# A minibinder against the helix and edge strand of HypA

The target was cyanobacterial HypA, a maturation factor that helps deliver nickel to hydrogenase. The site comprised its N-terminal helix, the C-terminal strand alongside it and a few nearby loop residues.

Target sequence: MHELSLMEAVRDQALAAARAEGARRIAAISLRVGELSGVEVEALRFAFPVVMAGTIAAAAELRIDLEPAECHCAVCEAPFPAPDGCCDCPRCGTISRRLLRGRDLRLLALEVE

Starting binder, 63 residues: MRIEFEYDEDRNILRVIIRRPGRPPEVYVFDLDDEEDIRNWPPEARYLIYSADTGKIVRYRRQ

Predicted structure:
């Protein structure tokens, strides 16, 4: 399962960062999930307790911030919202091929103790 | 304590910010294009950056 592997990578990164700072427990993990990332949020939420079991993150809260997709219009030289990946510039109608944000999954922050 | 991750994708730089109550933040800056810089990281501070656009996880060398 793709989301399971992503969550395992998040776990490894979170544990490494927490250990580098001498933390004994992770209370919360914050992720940013792009609208166009292809990642199913509910699958991430399902994988989270399974992946974190037996670690210092076993009781951690998972916080997910959804990032809307945006494109850049080269004609208008400005960003515009691209809901569902629709990169038609609303001002001039030019189809943008430059996606500025909304494609990634990122670890944003940890709350540790 | 809060550990924050800021990725500057234009410069391919990862910033790790450590916030402790009552103290100034500690900031670690990693140039992900500089193989020597990454090699000098403490093993516990090496981090993975994920891009779901390509299905690619940027590899983090363990140890």
């Amino acid at each position: 399962m793709h989301e399971l592997s992503l969550m395992e990578a998040v776990r490894d990164q979170a544990l490494a960062a927490a250990r580098a700072e001498g933390a004994r427990r992770i209370a919360a993990i914050s992720l940013r999930v792009g609208e166009l990332s292809g990642v199913e949020v509910e699958a991430l939420r399902f994988a989270f307790p399974v992946v974190m079991a037996g670690t210092i993150a076993a009781a951690a809260e998972l916080r997910i911030d959804l990032e809307p997709a945006e494109c850049h219009c080269a004609v208008c030289e400005a960003p515009f919202p691209a809901p569902d990946g629709c990169c038609d510039c609303p001002r001039c109608g030019t189809i943008s091929r430059r996606l500025l944000r909304g494609r990634d999954l990122r670890l944003l922050a940890l709350e540790v103790e | 304590m809060r550990i924050e991750f800021e990725y500057d994708e234009d410069r391919n730089i990862l910033r790790v910010i450590i916030r402790r109550p009552g103290r100034p933040p500690e900031v670690y800056v990693f140039d992900l294009d500089d193989e020597e810089d990454i090699r000098n990281w403490p093993p516990e501070a090496r981090y993975l950056i994920y891009s779901a656009d390509t299905g690619k996880i940027v590899r983090y060398r363990r140890q």

All structures and binding outcomes here were predicted by computation, and none was measured in an assay.

At the start, binder strand 1 paired with the target's C-terminal strand, while strand 4 and the following loop reached the helix and target residues S37, R103 and D104. A script chose replacements, always in the binder, and each candidate was compared with the template, the best design up to that point.

## The two contact strands

The first candidate was F5S/Y7H/E9L. Binder F5 lay against target A17 and L107 through L110, Y7 rested on target R106, and E9 formed a salt bridge with that arginine. Predicted binding fell far behind the template, and no reliable complex emerged. Removing a buried ring and a charge pair together probably undermined strand 1, though the individual costs could not be separated.

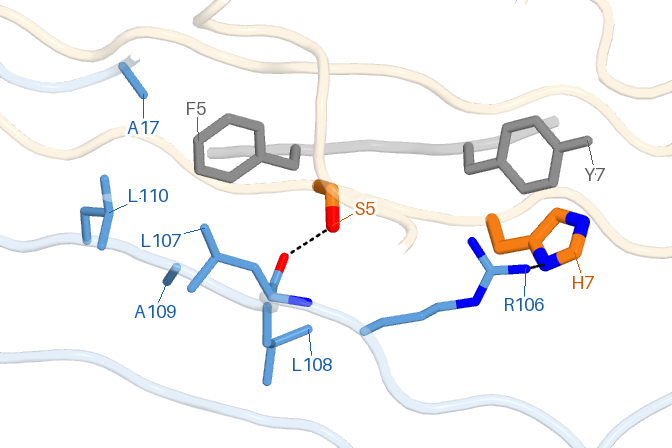
F5S and Y7H near target A17 and R106 through L110, with old side chains gray, new ones orange and target residues blue. Dashes in these pictures mark polar contacts in a single prediction; the text goes by what most predictions agree on, which may be fewer bonds.

In E4R/Y47R, both original residues were peripheral: E4 grazed target L108 and A109, and Y47 grazed target Q13. The variant's modelled binding underperformed the template's. The binder shifted, leaving R47 just within reach of target A20. Binder D10 gained a salt bridge to target R98, but I3, F5 and L48 each gave up nonpolar contact, apparently a poor trade.

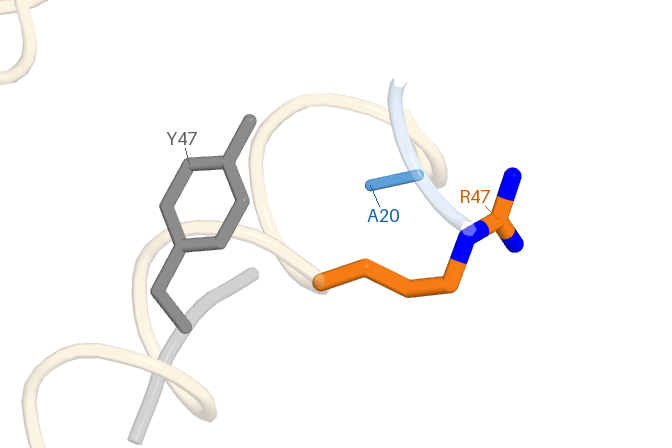
Y47R near target A20, with the old binder laid onto the new pose.

Next came L48F/A52G, where L48 had touched target A9 and A52 had touched target S37. Predicted engagement strengthened, and this candidate became the template. F48 spread across target A9, V10, Q13 and L105, its backbone hydrogen bonding to Q13, while G52 made a backbone hydrogen bond with target R103. The ring probably filled the groove between helix and strand more fully, and glycine may have let the loop settle closer.

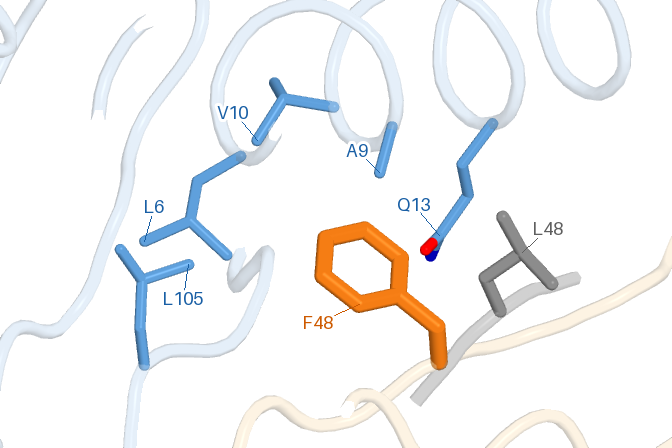
L48F among target L6, A9, V10, Q13 and L105.

## Strand 4 and the groove

R46L/Y50R replaced an arginine that skimmed target Q13 and a well-embedded tyrosine. In this template, Y50 contacted target H2, L6, V39 and L105, hydrogen bonding to H2 and, backbone to backbone, to L105. The pair came out behind in the prediction. L46 made no lasting contact, R50 only brushed L105, and neighboring F48 lost target A9. A flexible, charged side chain seemed ill suited to this largely nonpolar pocket.

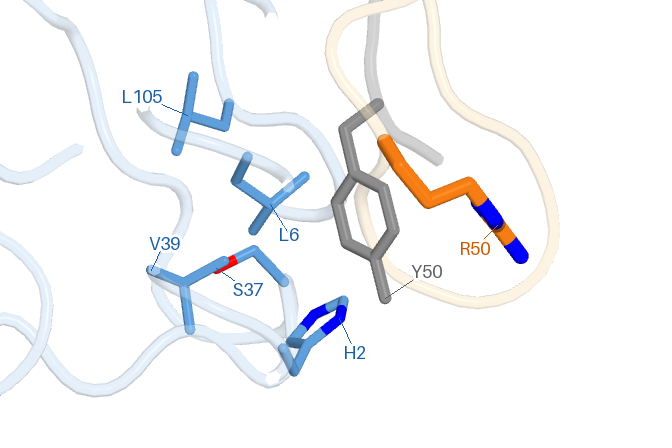
Y50R beside target H2, L6, S37, V39 and L105.

F48Y/D53E altered the ring in the groove and the aspartate that paired with target R103. Computed binding fell short of the template's. E53 kept the salt bridge, whereas Y48 retained only target Q13. The added hydroxyl was the likelier culprit, since burying it among target A9, V10 and L105 would cost both space and hydration.

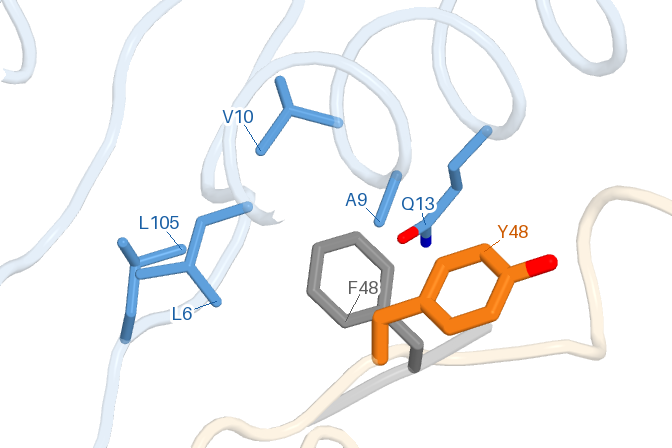
F48Y beside target L6, A9, V10, Q13 and L105.

F5Y/R20I/D53N involved the strand 1 ring over target A17 and L107, along with the salt bridges from R20 to target E21 and from D53 to target R103. Modelled engagement waned sharply, and the binder could not be placed with confidence. A hydroxyl in a nonpolar site or the loss of either charge pair could have contributed.

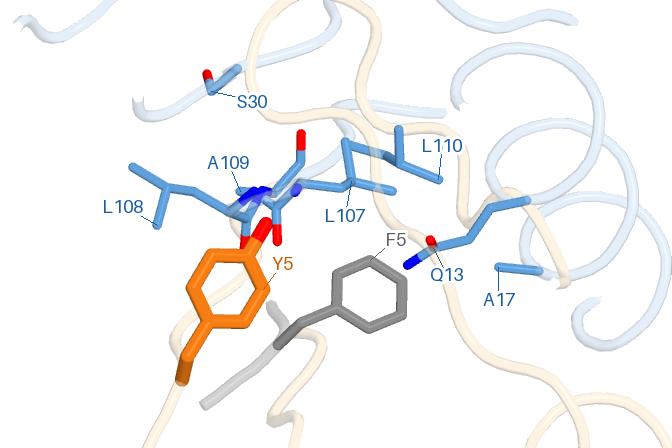
F5Y near target Q13, A17 and L107 through L110, with the variant laid onto the earlier design's pose.

In Y47E/R59K, the tyrosine had been lying against target Q13 and hydrogen bonding to the backbone of target L107, while R59 just reached target A9. The prediction put this candidate behind the template. The pose moved, E47 only skimmed target A16, K59 had no stable partner, and F48 lost target A9, V10 and L105. The ring at 47 may have helped keep its neighbor seated.

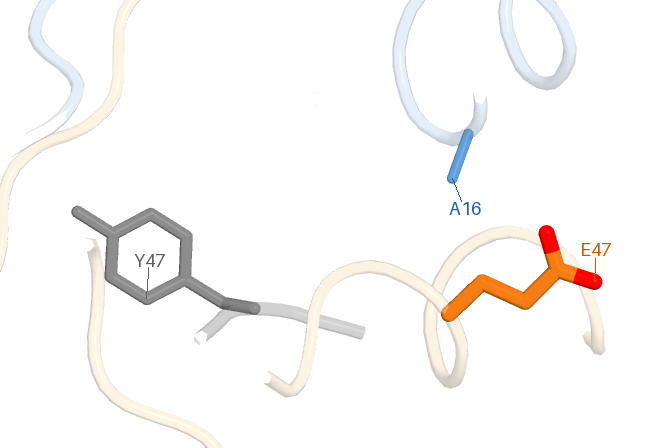
Y47E near target A16, with the old binder laid onto the new pose.

E44P/F48L changed a loop glutamate resting on target A20 and returned the groove residue to leucine. The variant was predicted to bind less well than the template. P44 left the target, and L48 kept A9, V10, L105 and the hydrogen bond to Q13 but no longer lay against Q13. That fitted a preference for the broader ring, although proline could also have strained the loop.

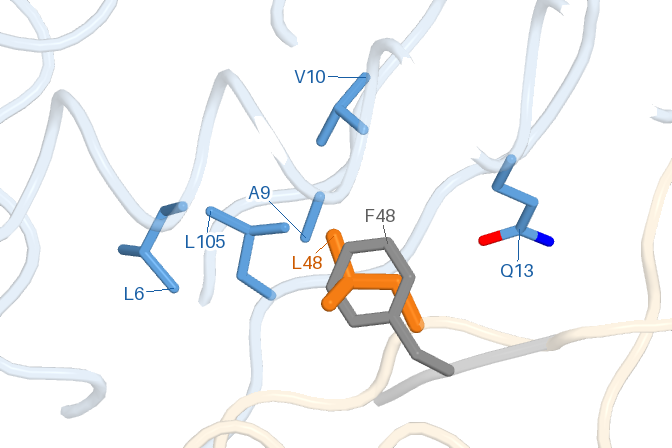
F48L among target L6, A9, V10, Q13 and L105.

E44A/I57L replaced the same glutamate by target A20, together with the strand 5 isoleucine touching target L6. Predicted engagement persisted essentially unchanged, and the template was kept. A44 made no regular contact and L57 only grazed target L6 and A9, but binder W41 picked up target A17 and A20. Small gains and losses seemed to cancel, suggesting that the glutamate was dispensable.

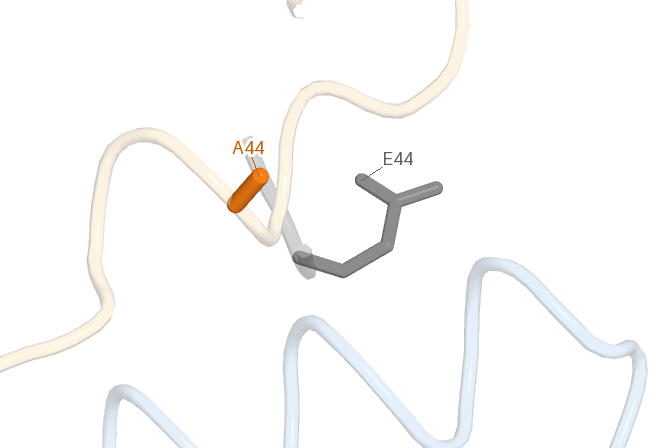
E44A, with the old binder laid onto the new pose and no target residue close enough to draw.

## Strand 1, the groove and their polar rim

R2Q/R20T neutralized two arginines. R2 had paired with target E111, while also sitting near the like charge of target R63, and R20 had paired with target E21. The candidate came out far behind in the prediction, without a trustworthy binding arrangement. These salt bridges probably helped position that end of the binder, but neither was removed on its own.

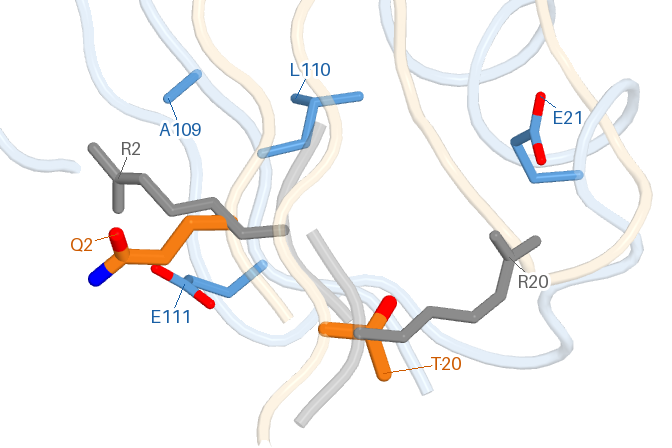
R2Q and R20T near target E21, A109, L110 and E111, with the variant laid onto the earlier design's pose.

F5L/I18L kept both positions hydrophobic. F5 had covered target A17, L107, L108 and L110, and I18 had leaned on target E21. Modelled binding was weaker than the template's. L18 still met E21, but L5 retained only L107 and the backbone hydrogen bond to L108, and binder I3 slipped off A17. Leucine was probably too small to span helix and strand.

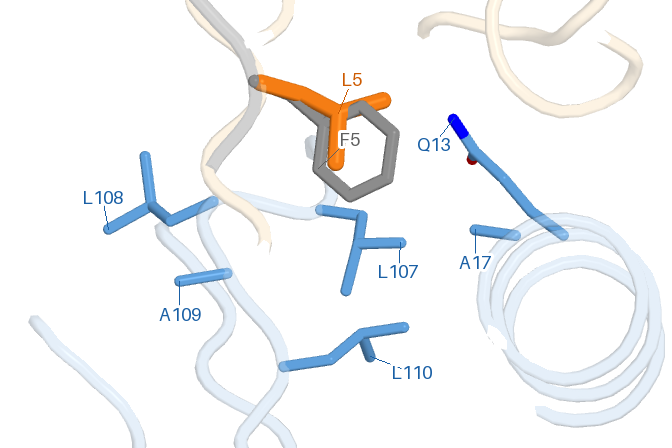
F5L beside target Q13, A17 and L107 through L110.

E4A/I18A/Y50H trimmed the light contact with target L108 and A109, the contact with target E21, and the tyrosine in its pocket. Computed engagement declined. Both alanines kept their predecessors' partners. H50 held target L6 and L105, including the backbone bond, but lost H2 and V39, so the smaller, more polar ring may have underfilled the pocket.

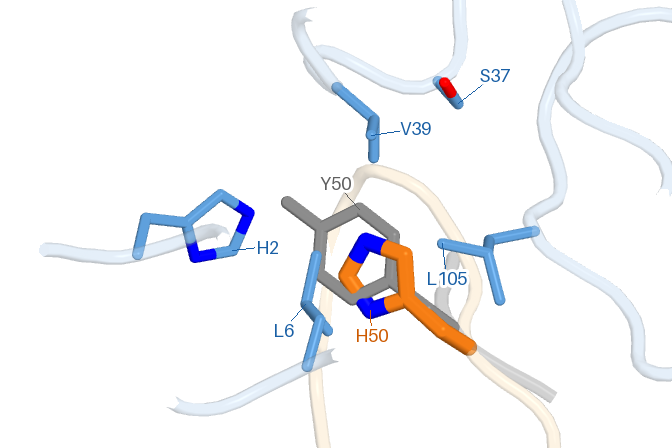
Y50H beside target H2, L6, S37, V39 and L105.

R2K/E9A/F48I changed the residues bridging to target E111 and R106, as well as the ring in the groove. The prediction placed it behind the template. K2 kept its charge but not the salt bridge, A9 of the binder lost touch with the target, and I48 missed target V10 and L105. Branched isoleucine apparently lacked the reach of phenylalanine, though the missing charge pairs could have mattered as much.

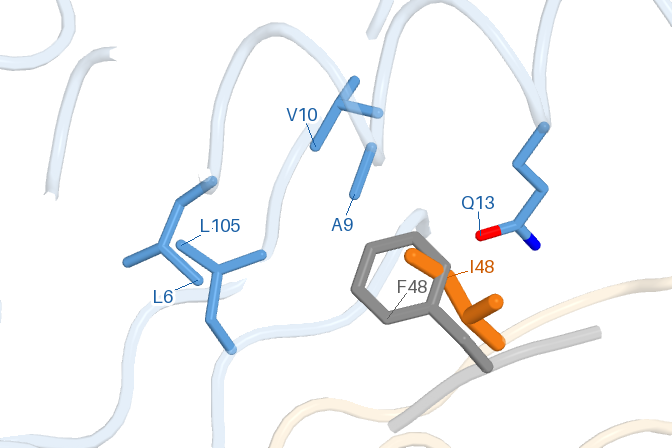
F48I beside target L6, A9, V10, Q13 and L105.

In I18V/G52S/I57Y, the original residues had met target E21, the backbone of target R103 and target L6, respectively. Predicted binding underperformed the template's. All those contacts survived, and Y57 added target A9, yet F48 lost target L105 and its hydrogen bond to Q13. Extra bulk at 52 or 57 may have nudged strand 4 out of place.

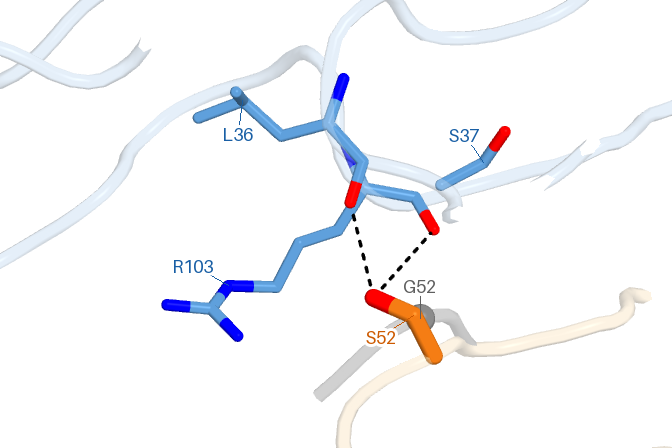
G52S near target L36, S37 and R103.

F5A/Y50A removed the ring over target A17 and L107 and the ring over target L6, V39 and L105. Modelled engagement dropped steeply, and no dependable complex was found. Alanine can still make backbone hydrogen bonds, so strand pairing alone seemed insufficient without these large side chains.

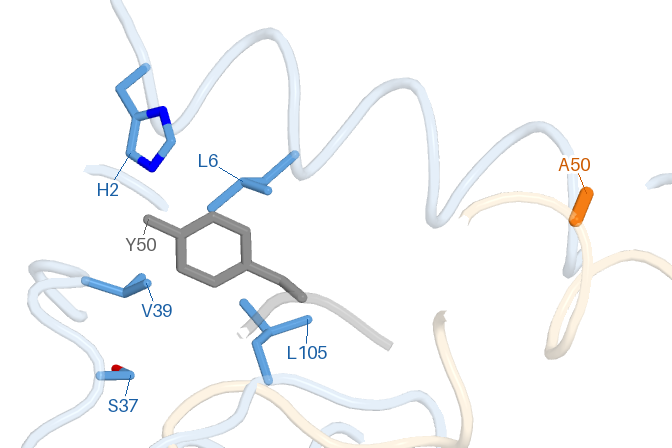
Y50A near target H2, L6, S37, V39 and L105, with the variant laid onto the earlier design's pose.

I3A/R59N shortened an isoleucine nestled among target A17, E21, L110 and V112, and an arginine at the fringe of target A9. This candidate fell far behind in the prediction. Binder A3 kept only its backbone bond to L110, N59 made no consistent contact, and F5 lost A17. Since R59 had touched so little, the cavity left at position 3 was the more plausible cause.

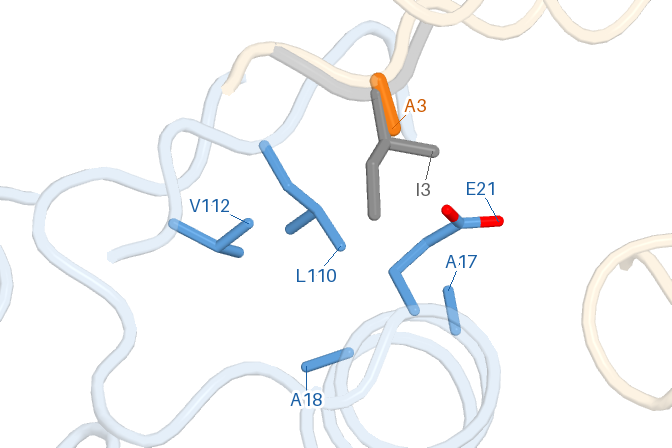
I3A among target A17, A18, E21, L110 and V112.

## Strand 4 and the loop before it

R46N/Y50K changed the arginine near target Q13 and the tyrosine against target H2, L6, V39 and L105. The variant's computed binding trailed the template's. N46 still grazed Q13, but K50 held no steady contact and F48 lost target V10. As with arginine, a positive charge appeared to be a poor substitute for the ring.

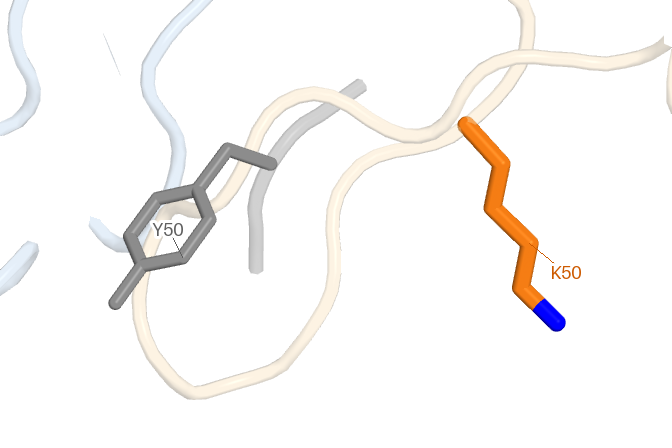
Y50K, with the old binder laid onto the new pose and no target residue close enough to draw.

R46L/Y47M/I49G altered R46 and Y47, both by target Q13, with the tyrosine also bonded to the target L107 backbone, and I49, which lay against target D104 and R106. Predicted engagement weakened. L46 and M47 only brushed Q13, and M47 and G49 only brushed R106. Losing the ring and placing glycine within a strand probably loosened the segment that carries F48 and Y50.

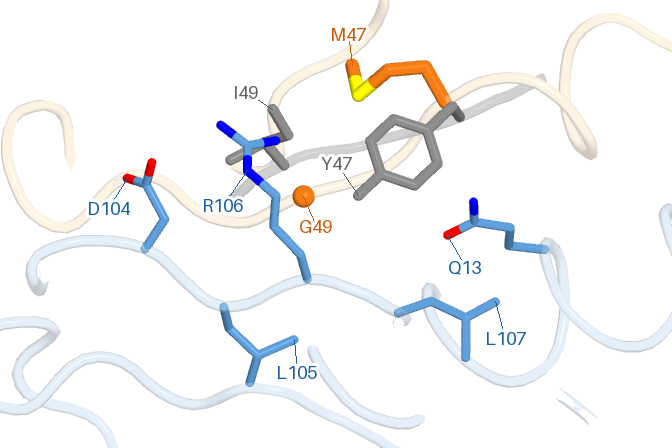
Y47M and I49G near target Q13 and D104 through L107.

E44M/Y47F/I49V replaced the glutamate on target A20, the tyrosine on target Q13 and L107, and the isoleucine on target D104 and R106. The prediction put it far ahead, and it became the template. M44 skimmed target A16, F47 kept Q13 without the hydrogen bond to L107, and V49 only grazed R106. Binder Y50 lost its backbone bond to target L105 but now touched target S37 and hydrogen bonded to its backbone, while I57 reached target S5. Strand 4 may have seated more comfortably, but the contacts did not explain so large a gain, and no single replacement could be credited.

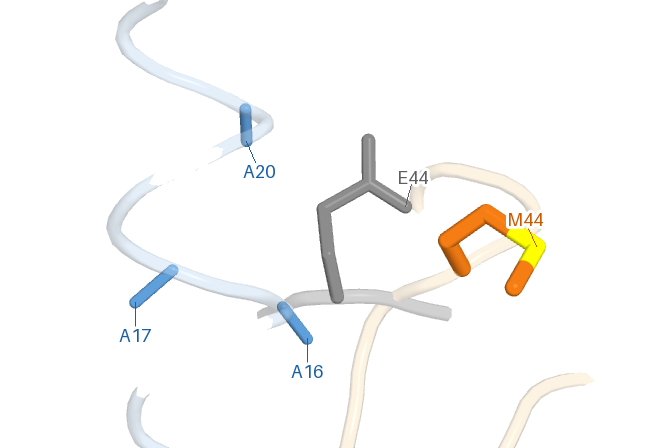
E44M near target A16, A17 and A20.

## What HypA wants from a binder

The best design overall carried E44M/Y47F/L48F/I49V/A52G. It was predicted to bind far better than the starting design, with a confidently modelled interface.

Final sequence: MRIEFEYDEDRNILRVIIRRPGRPPEVYVFDLDDEEDIRNWPPMARFFVYSGDTGKIVRYRRQ

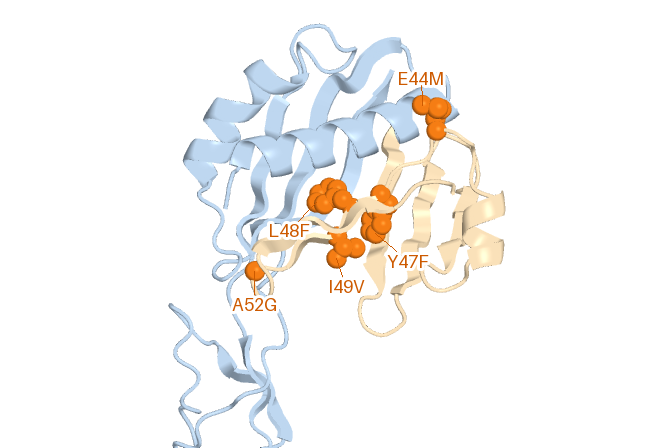
The final complex, with the target pale blue, the binder pale orange and side chains that differ from the start as orange spheres.

The predictions favored a binder that pairs its first strand with target L108, L110 and V112 and fills the seam between helix and strand with large, mostly nonpolar side chains. That meant isoleucine at binder position 3, phenylalanine at 5 and 48, and tyrosine at 50, over target L6, S37, V39 and L105. They also favored a ring at 47 against target Q13, a β-branched residue at 49, and glycine at 52 beside the target R103 backbone.

Around that core, the favored design kept salt bridges from binder R2 to target E111, R20 to target E21, E9 and D53 to target R103, and R59 to target D12. Position 44 appeared more permissive, accepting alanine or methionine.

Because replacements always came in groups, the warnings are inferences. The predictions argued against shrinking positions 3, 5, 48 or 50, adding a hydroxyl at 5 or 48, putting charge at 47 or 50, placing glycine at 49, and stripping the salt bridges from the rim.